# Designing a minibinder against an Aha1-like domain

The target is the Activator of Hsp90 ATPase homologue 1/2-like C-terminal domain-containing protein from Pseudomonadota.

Target sequence: MTERSVQHSTIVIERTYDASPARVFYAWSDKDALLRWINPGGTWDMAYDHFEFRVGGQDISRFGRRGGETYTNRTYYQDIVQDERIVSAGTMDRDGTRIFSGLTTVEFKPSGKGCRMVMTEQGVFLDGGDVPENHQAGWDSMLDSLGNELQRENV

Starting binder sequence: DDSAIESMLADFKLNSARHSFQSIMLKLAKKNKGNKKNQKKIKKLTKEVEALFDAAEELIDELSEQ

In silico complex, binder last:
């Protein structure tokens, strides 16, 4: 039987992108952009069941690899300031079991002609289903992918 | 449980390398803007290397299930 536990953690990731705050914010606000960059790996599939980018709106996404577990992310938007800030509450389930819950704040600040983005995620890791080191590695990989998304033309 | 976390971490690390490769190829494409021949070479190599990253990820996932 899985032993019950709660681990609390705060993850802070800062990136400087060669794109304006508005361009970086757009990548967080557009479903097609998100599907291109917010993905755990190249062979992983991801889809949205719902996508409503507004205060009080909800995103529901599912992702997984072939033959593996299905993960479900739910995001509830708590605060949105255009081109400046996104605050959301979220959960992650693995095969129907809650493994993570947290609050994510993303800030988009001018840095010359670019953007200094700061992502802060305060969360709880449940019953060993995920751990902070792994969760941060996933965000680091996706935020590297965001850098590449921002460099692609016409999208 | 620990195996799933370890497999996921390996996929994340592999994909960090993939993203570094992509960054390099994007810069190369920008430097060669307007050169159709070079654009085709860059696109072809990118596609081939991406397929190798996919294959590596699949193998890692397969072996973690044993």
């Amino acid at each position: 039987m899985t032993e019950r536990s709660v681990q609390h953690s705060t993850i802070v990731i800062e990136r400087t992108y060669d794109a304006s705050p508005a361009r970086v914010f757009y990548a967080w606000s557009d479903k097609d952009a998100l599907l291109r960059w917010i993905n755990p790996g190249g062979t992983w599939d991801m889809a949205y069941d719902h996508f409503e980018f507004r205060v009080g709106g909800q995103d529901i996404s599912r992702f997984g690899r072939r033959g593996g577990e299905t993960y479900t992310n739910r995001t509830y938007y708590q605060d949105i300031v255009q081109d400046e800030r996104i605050v959301s509450a979220g959960t992650m389930d693995r095969d129907g079991t809650r493994i993570f819950s947290g609050l994510t704040t993303v800030e988009f600040k001018p840095s010359g002609k670019g953007c200094r983005m700061v992502m802060t995620e305060q969360g709880v890791f449940l019953d060993g289903g995920d751990v902070p080191e792994n969760h941060q590695a996933g965000w680091d990989s996706m935020l590297d992918s965001l850098g590449n998304e921002l460099q692609r033309e016409n999208v | 449980d620990d195996s799933a976390i370890e497999s996921m971490l390996a996929d994340f690390k592999l994909n960090s390398a993939r993203h570094s490769f992509q960054s390099i190829m994007l810069k190369l494409a920008k430097k060669n803007k307007g050169n159709k021949k070079n654009q085709k070479k860059i696109k072809k190599l990118t596609k081939e290397v991406e397929a190798l990253f996919d294959a590596a990820e699949e193998l890692i996932d397969e072996l973690s299930e044993q």

Every structure and every effect on binding described here comes from computation rather than experiment.

## The binder's first helix

The first step, p.Ser23Gly, improves predicted binding relative to the starting sequence. The binder's Ser23 only grazes the target's Asn148, whereas Gly23 forms a hydrogen bond to it through the backbone. Removing the side chain probably lets the first helix approach the target more closely. Although the binder's His19 loses a hydrogen bond to the backbone of target Ser141, this variant becomes the working design, on which further replacements are made.

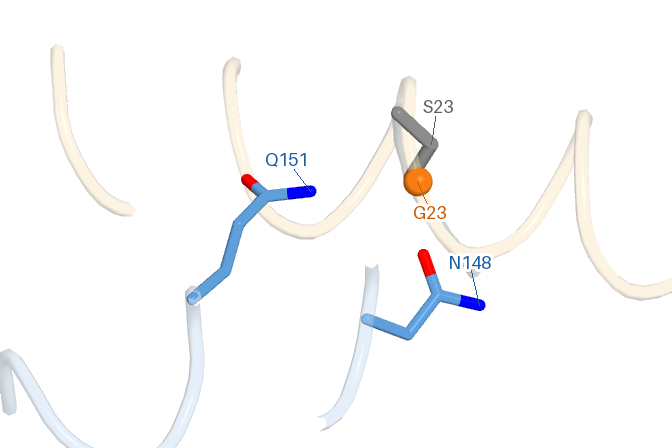
The p.Ser23Gly replacement, with the old side chain in gray, the new residue in orange, and target Asn148 and Gln151 in blue. Here and below, any dashes link polar atoms that lie close in one sampled model; only those that persist from model to model count as bonds in the text.

Introduced into the working design, p.His19Asp produces a large loss in predicted binding. The binder's His19 lies against target Ser141, Asp144 and Ser145, and hydrogen bonds to the backbone of target Pro40. With aspartate, the binder cannot be placed reliably. A shorter side chain may fail to span this site, and a negative charge would be unwelcome beside target Asp144. His19 stays.

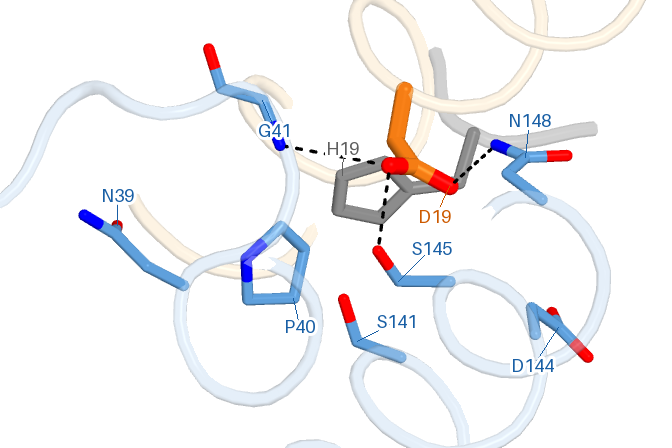
The p.His19Asp replacement among target Pro40, Ser141, Asp144 and Ser145.

For p.Asp11Gln, the prediction is weakened binding relative to the working design. The binder's Asp11 forms a salt bridge with target Arg65. Glutamine still touches that arginine but offers no complementary charge, which likely accounts for the loss. The binder's Ile5 also loses contact with target Asn134, and Asp11 is retained.

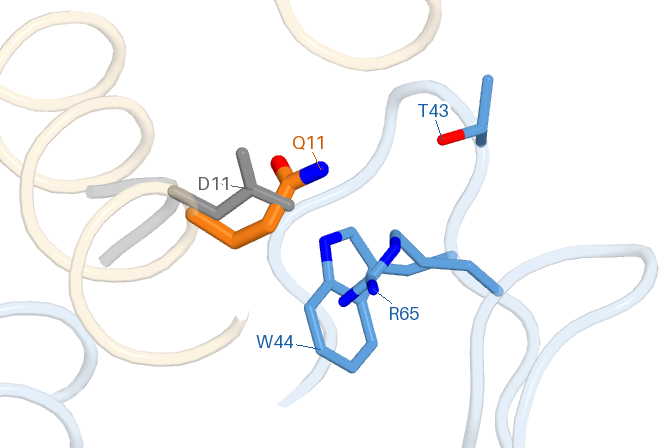
The p.Asp11Gln replacement beside target Thr43, Trp44 and Arg65.

## Where the two helices meet the target

The variant combining p.Met8His and p.Glu57Ser, set against the working design, is predicted to be a much weaker binder. In the binder's first helix, Met8 rests against target Trp44, Tyr71 and Asn134; in its second, Glu57 hydrogen bonds to target Thr43. The variant has no dependable bound structure, and this step alone cannot divide the damage between the replacements. Neither is kept.

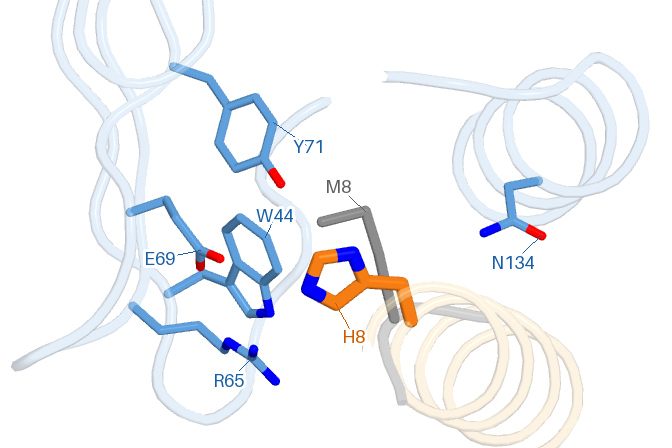
The p.Met8His replacement near target Trp44, Arg65, Tyr71 and Asn134.

Modeling suggests that p.Gly23Ser together with p.Glu65Gln greatly loosens binding. The former restores serine where the binder's Gly23 backbone bonds to target Asn148. The latter removes a charge near the binder's C terminus, where Glu65 has no lasting target contact. The first step suggests that serine carries a cost, but without a trustworthy complex the contacts cannot explain the size of this loss. The working design keeps Gly23 and Glu65.

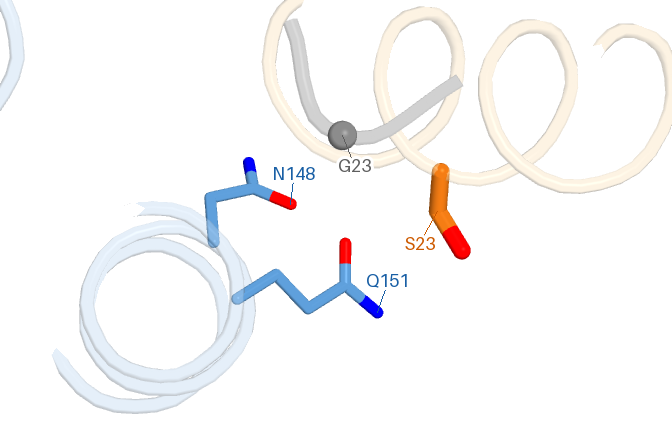
The p.Gly23Ser replacement next to target Asn148 and Gln151.

If p.Glu57Ser is made alone, the binder is expected to bind worse. Its Glu57 lies along target Gly42 and Thr43, hydrogen bonding to both the backbone and the side chain of the threonine. Serine merely brushes Thr43 and appears too short to supply those bonds, so Glu57 stays. The loss is smaller than when p.Met8His accompanies it, which suggests that histidine at position 8 adds harm in that pair.

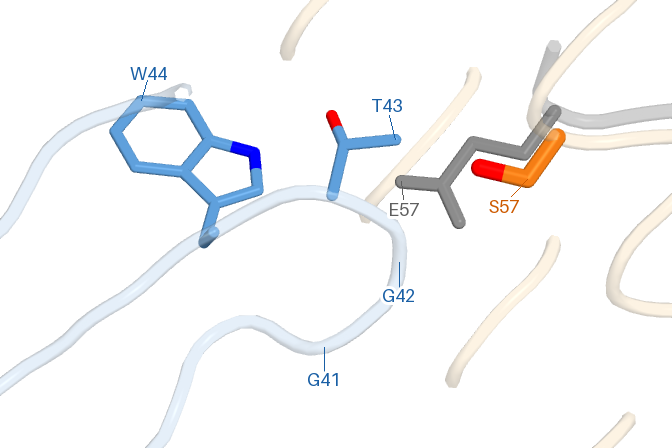
The p.Glu57Ser replacement beside the target loop from Gly41 to Trp44.

## The target's Pro40 loop and Asn148 helix

With p.Asn15Phe, predicted binding deteriorates relative to the working design. The binder's Asn15, in the first helix, touches target Gly41 and hydrogen bonds to the backbone of target Gly42. Phenylalanine instead leans on target Pro40 and Trp44, while the binder's Gln22 loses its hydrogen bond to target Asn148. The new nonpolar contacts apparently do not repay the lost polar ones, and the replacement is dropped.

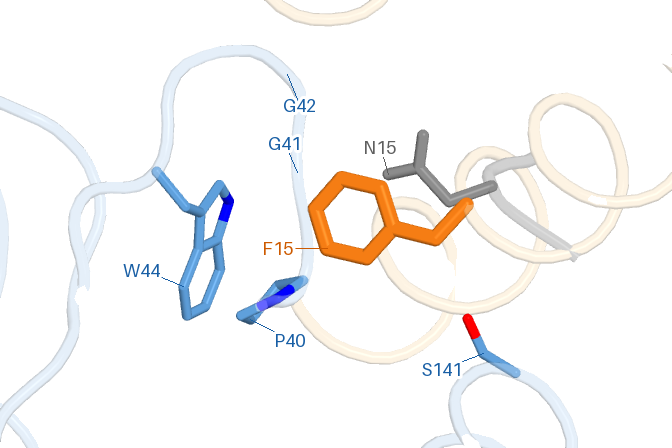
The p.Asn15Phe replacement near target Pro40, Gly41, Gly42 and Trp44.

Placed in the working design, p.Leu26Thr produces a large loss in computed binding. The binder's Leu26, farther along the first helix, nestles against target Asn148, Gln151 and Arg152. The threonine variant yields no reliable bound arrangement. Threonine is shorter, more polar and branched at its beta carbon, so it may both cover this patch poorly and destabilize the helix. Leu26 is retained.

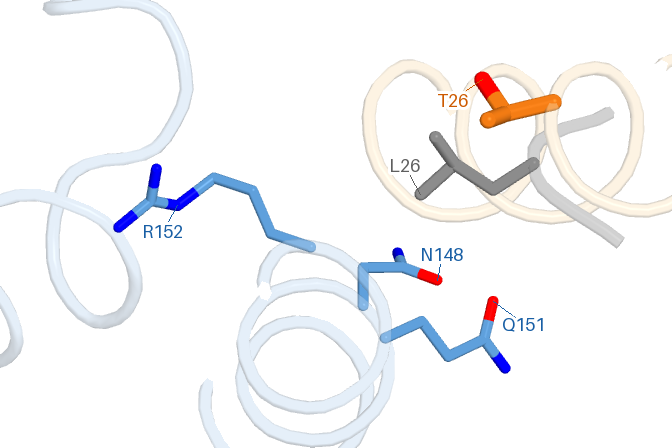
The p.Leu26Thr replacement facing target Asn148, Gln151 and Arg152.

For p.Ser20Arg, the prediction is improved binding. The binder's Ser20 scarcely reaches target Asp144, but the long, positively charged arginine forms a salt bridge with it. The binder's Lys27 also gains contact with target Gln151. Arg20 does come close to the like charge of target Arg15, yet the gains seem to outweigh any repulsion. Arg20 joins Gly23 in the working design.

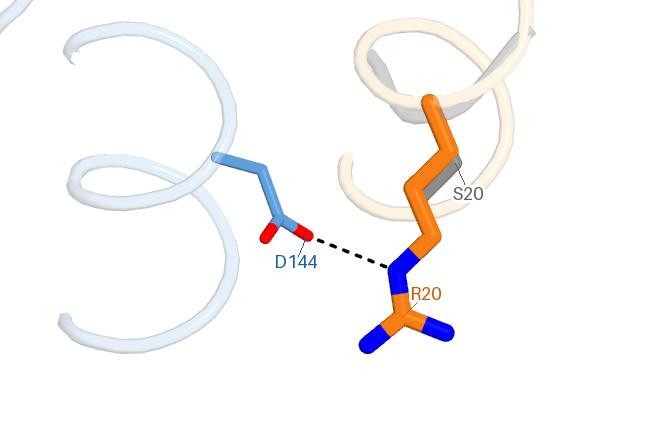
The p.Ser20Arg replacement beside target Asp144.

The p.Glu57Lys variant, set against this working design, is a weaker binder in the prediction. The binder's Lys57 touches target Gly42 but lacks the hydrogen bonds that glutamate makes to target Thr43, and binder His19 loses contact with target Ser141. Lysine is long, but its charged amino group cannot accept hydrogen bonds. Taken with the serine result, this suggests that the site needs both reach and an acceptor. Glu57 remains.

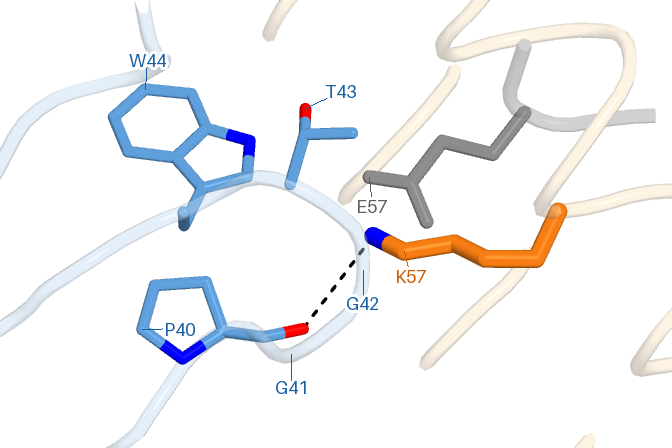
The p.Glu57Lys replacement along the target loop from Pro40 to Trp44.

## The binder's N-terminal end

The modeled complex suggests that p.Leu9Phe with p.Phe12Tyr leaves binding about the same. The binder's Phe9 keeps leucine's contact with target Glu133 and its backbone hydrogen bond to target Asn134, while adding packing against Asn134 and Ala137. The binder's Tyr12 still meets target Asn134, Ala137 and Gly138, but loses phenylalanine's contact with target Trp44. The effects may cancel, or both may be small. Neither replacement is adopted.

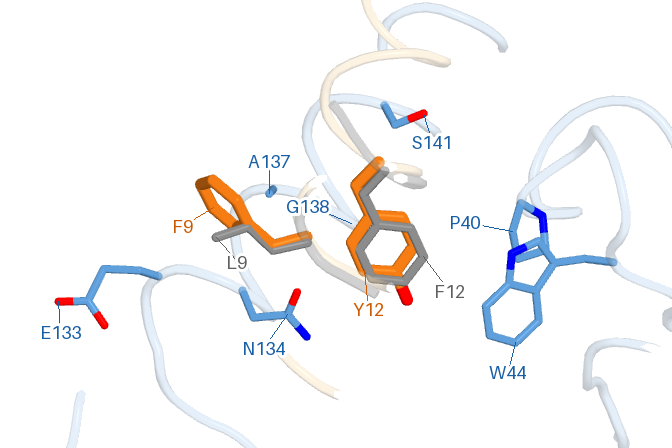
The p.Leu9Phe and p.Phe12Tyr replacements near target Trp44, Glu133, Asn134, Ala137 and Gly138.

If p.Asp1Glu is made, the binder is expected to bind about equally well. Its first residue lies outside the helix, where aspartate skims target Arg94 and glutamate skims target Gly128. Lengthening an acidic side chain probably matters little at so loosely engaged a position. The working design keeps Asp1.

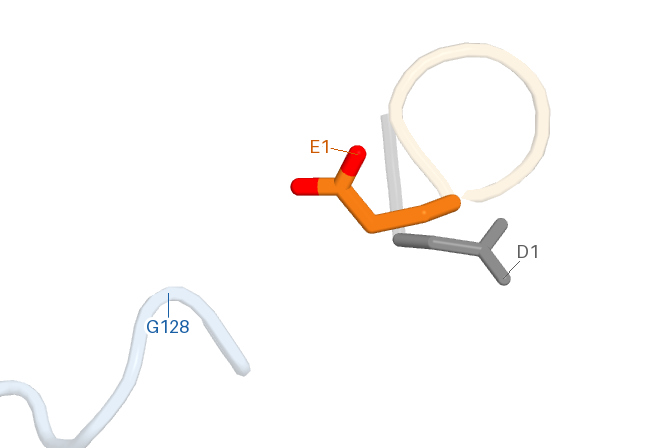
The p.Asp1Glu replacement near target Gly128.

With p.Met8Thr, predicted binding persists essentially unchanged. The binder gives up methionine's packing against target Trp44, Tyr71 and Asn134, and Thr8 hydrogen bonds to target Arg65 instead. The backbone hydrogen bond to target Asn134 passes from binder Leu9 to Ile5, Leu9 settles against that asparagine, and binder Asn15 gains contact with target Gly41. These adjustments plausibly offset the lost packing. With no net gain, Met8 stays.

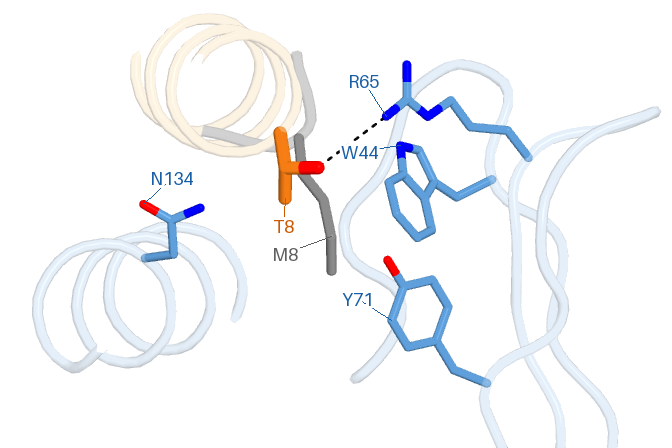
The p.Met8Thr replacement among target Trp44, Arg65, Tyr71 and Asn134.

## The center of the interface and its flanks

Introduced together, p.Asn15Gln and p.Leu26Met produce a gain in predicted binding. In the design carrying Arg20, the binder's Asn15 only brushes the target's Pro40 loop. The longer Gln15 lies against target Pro40 and Gly41 and hydrogen bonds to the backbone of Gly42. Binder Met26 contacts target Asn148 and Gln151, as leucine does. Elsewhere, binder Gly23 gains a backbone hydrogen bond to target Gln151, and binder Glu57 a salt bridge with target Arg65. Neither replacement is tested alone, so the credit belongs to the pair, and both enter the working design.

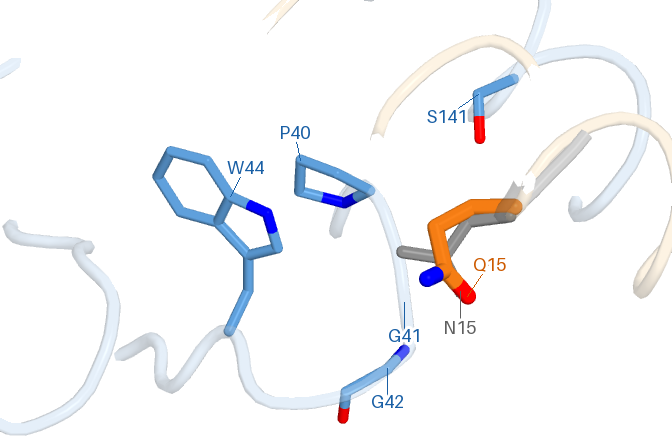
The p.Asn15Gln replacement beside target Pro40, Gly41, Gly42, Trp44 and Ser141.

For p.Glu65Lys, the prediction is binding about equal to that of the working design. Neither side chain makes lasting contact with the target from the end of the binder's second helix. Binder Glu57 and Asp61 lose their salt bridges with target Arg65, while binder Asp11 gains packing against it, so those second-helix bridges may be dispensable. Glu65 is kept.

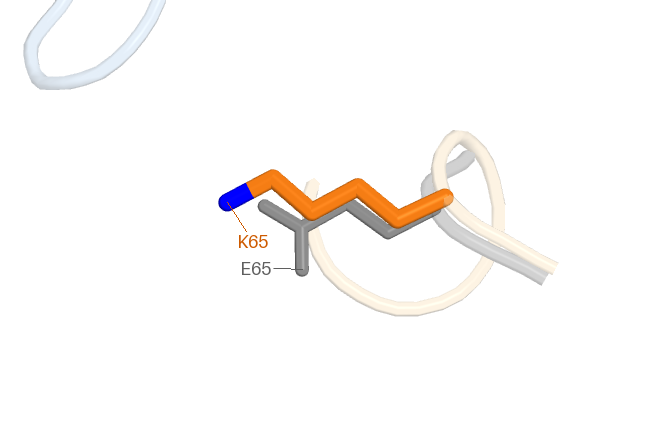
The p.Glu65Lys replacement, with no target residue close enough to be drawn.

The p.His19Asn variant, set against the working design, is predicted to be a much weaker binder. The binder's Asn19 preserves contacts with target Asp144, Ser145 and Asn148 and hydrogen bonds to target Ser141, but lacks histidine's bond to the backbone of target Pro40. Binder Ile5 and Phe12 also lose contact with target Asn134 and Pro40, respectively, and binder Asp11 loses a hydrogen bond to target Trp44. Since neutral asparagine fares badly too, charge alone is unlikely to explain the aspartate result. Histidine's ring probably matters because it links the target's loop and helix, and it stays.

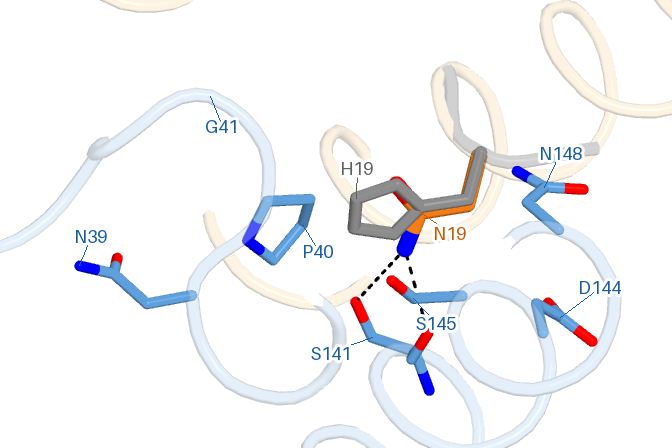
The p.His19Asn replacement among target Pro40, Ser141, Asp144, Ser145 and Asn148.

The modeled complex suggests that p.Leu9Asn does not appreciably change binding. The binder's Asn9 trades leucine's contact with target Glu133 for a side-chain hydrogen bond to target Asn134. Binder Met8 loses contact with that asparagine, and binder Asp11 gains packing against target Arg65. The backbone bond from position 9 to target Asn134 persists with leucine, phenylalanine and asparagine, which may explain the tolerance. Leu9 remains.

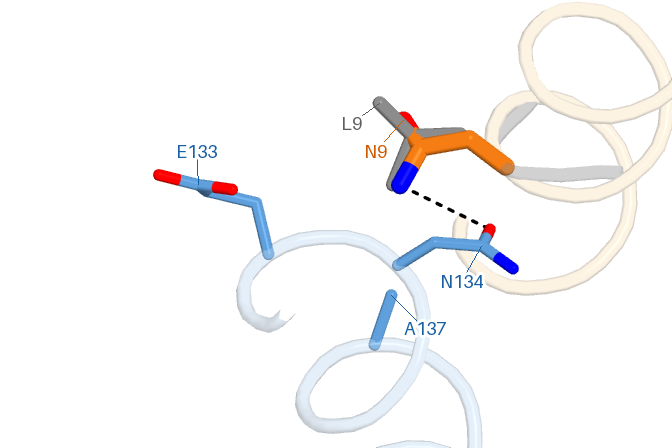
The p.Leu9Asn replacement near target Glu133, Asn134 and Ala137.

If p.Gln15Thr is made, the binder is expected to bind worse. Its Thr15 makes only glancing contact with target Pro40 and Ser141, and glutamine's hydrogen bond to the backbone of target Gly42 disappears. Binder His19 loses contact with target Ser141, and binder Glu57 its salt bridge with target Arg65. Threonine seems too short to bond to the loop, while phenylalanine lacks a side-chain donor altogether. Gln15 is retained.

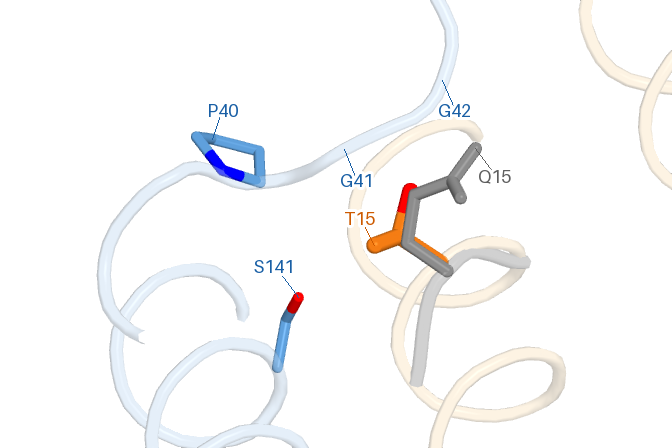
The p.Gln15Thr replacement beside target Pro40, Gly41, Gly42 and Ser141.

## The interface as a whole

The best design carries p.Asn15Gln, p.Ser20Arg, p.Ser23Gly and p.Leu26Met. It is predicted to bind far better than the starting sequence, and its interface is modeled with confidence.

Final binder sequence: DDSAIESMLADFKLQSARHRFQGIMMKLAKKNKGNKKNQKKIKKLTKEVEALFDAAEELIDELSEQ

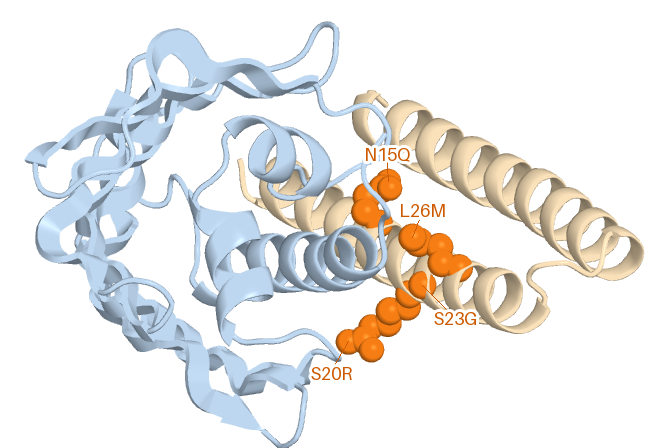
The final complex, with the target in pale blue, the binder in pale orange, and side chains that differ from the start as orange spheres.

The predictions favor a binder whose first helix engages both the target's Pro40 loop and the helix bearing Asp144 and Asn148. At the center, they favor histidine at binder position 19 to span the two, and an amide at 15 that reaches the backbone of target Gly42. Along the target helix, they favor arginine at binder position 20 opposite Asp144, glycine at 23 for a close approach, and a long nonpolar side chain, methionine or leucine, at 26. Acidic residues complete the site, with binder Asp11 pairing with target Arg65 and binder Glu57 accepting hydrogen bonds from target Thr43. The binder's aromatic Phe12 is also well embedded, though never varied alone.

Binder positions 1 and 9 appear permissive. Position 8 tolerates threonine and position 65 lysine, although His8 and Gln65 each occur in a pair that fares badly. The predictions argue against shortening His19, neutralizing Asp11, restoring Ser23, shortening Glu57 or reversing its charge, and placing threonine at 15 or 26 or phenylalanine at 15.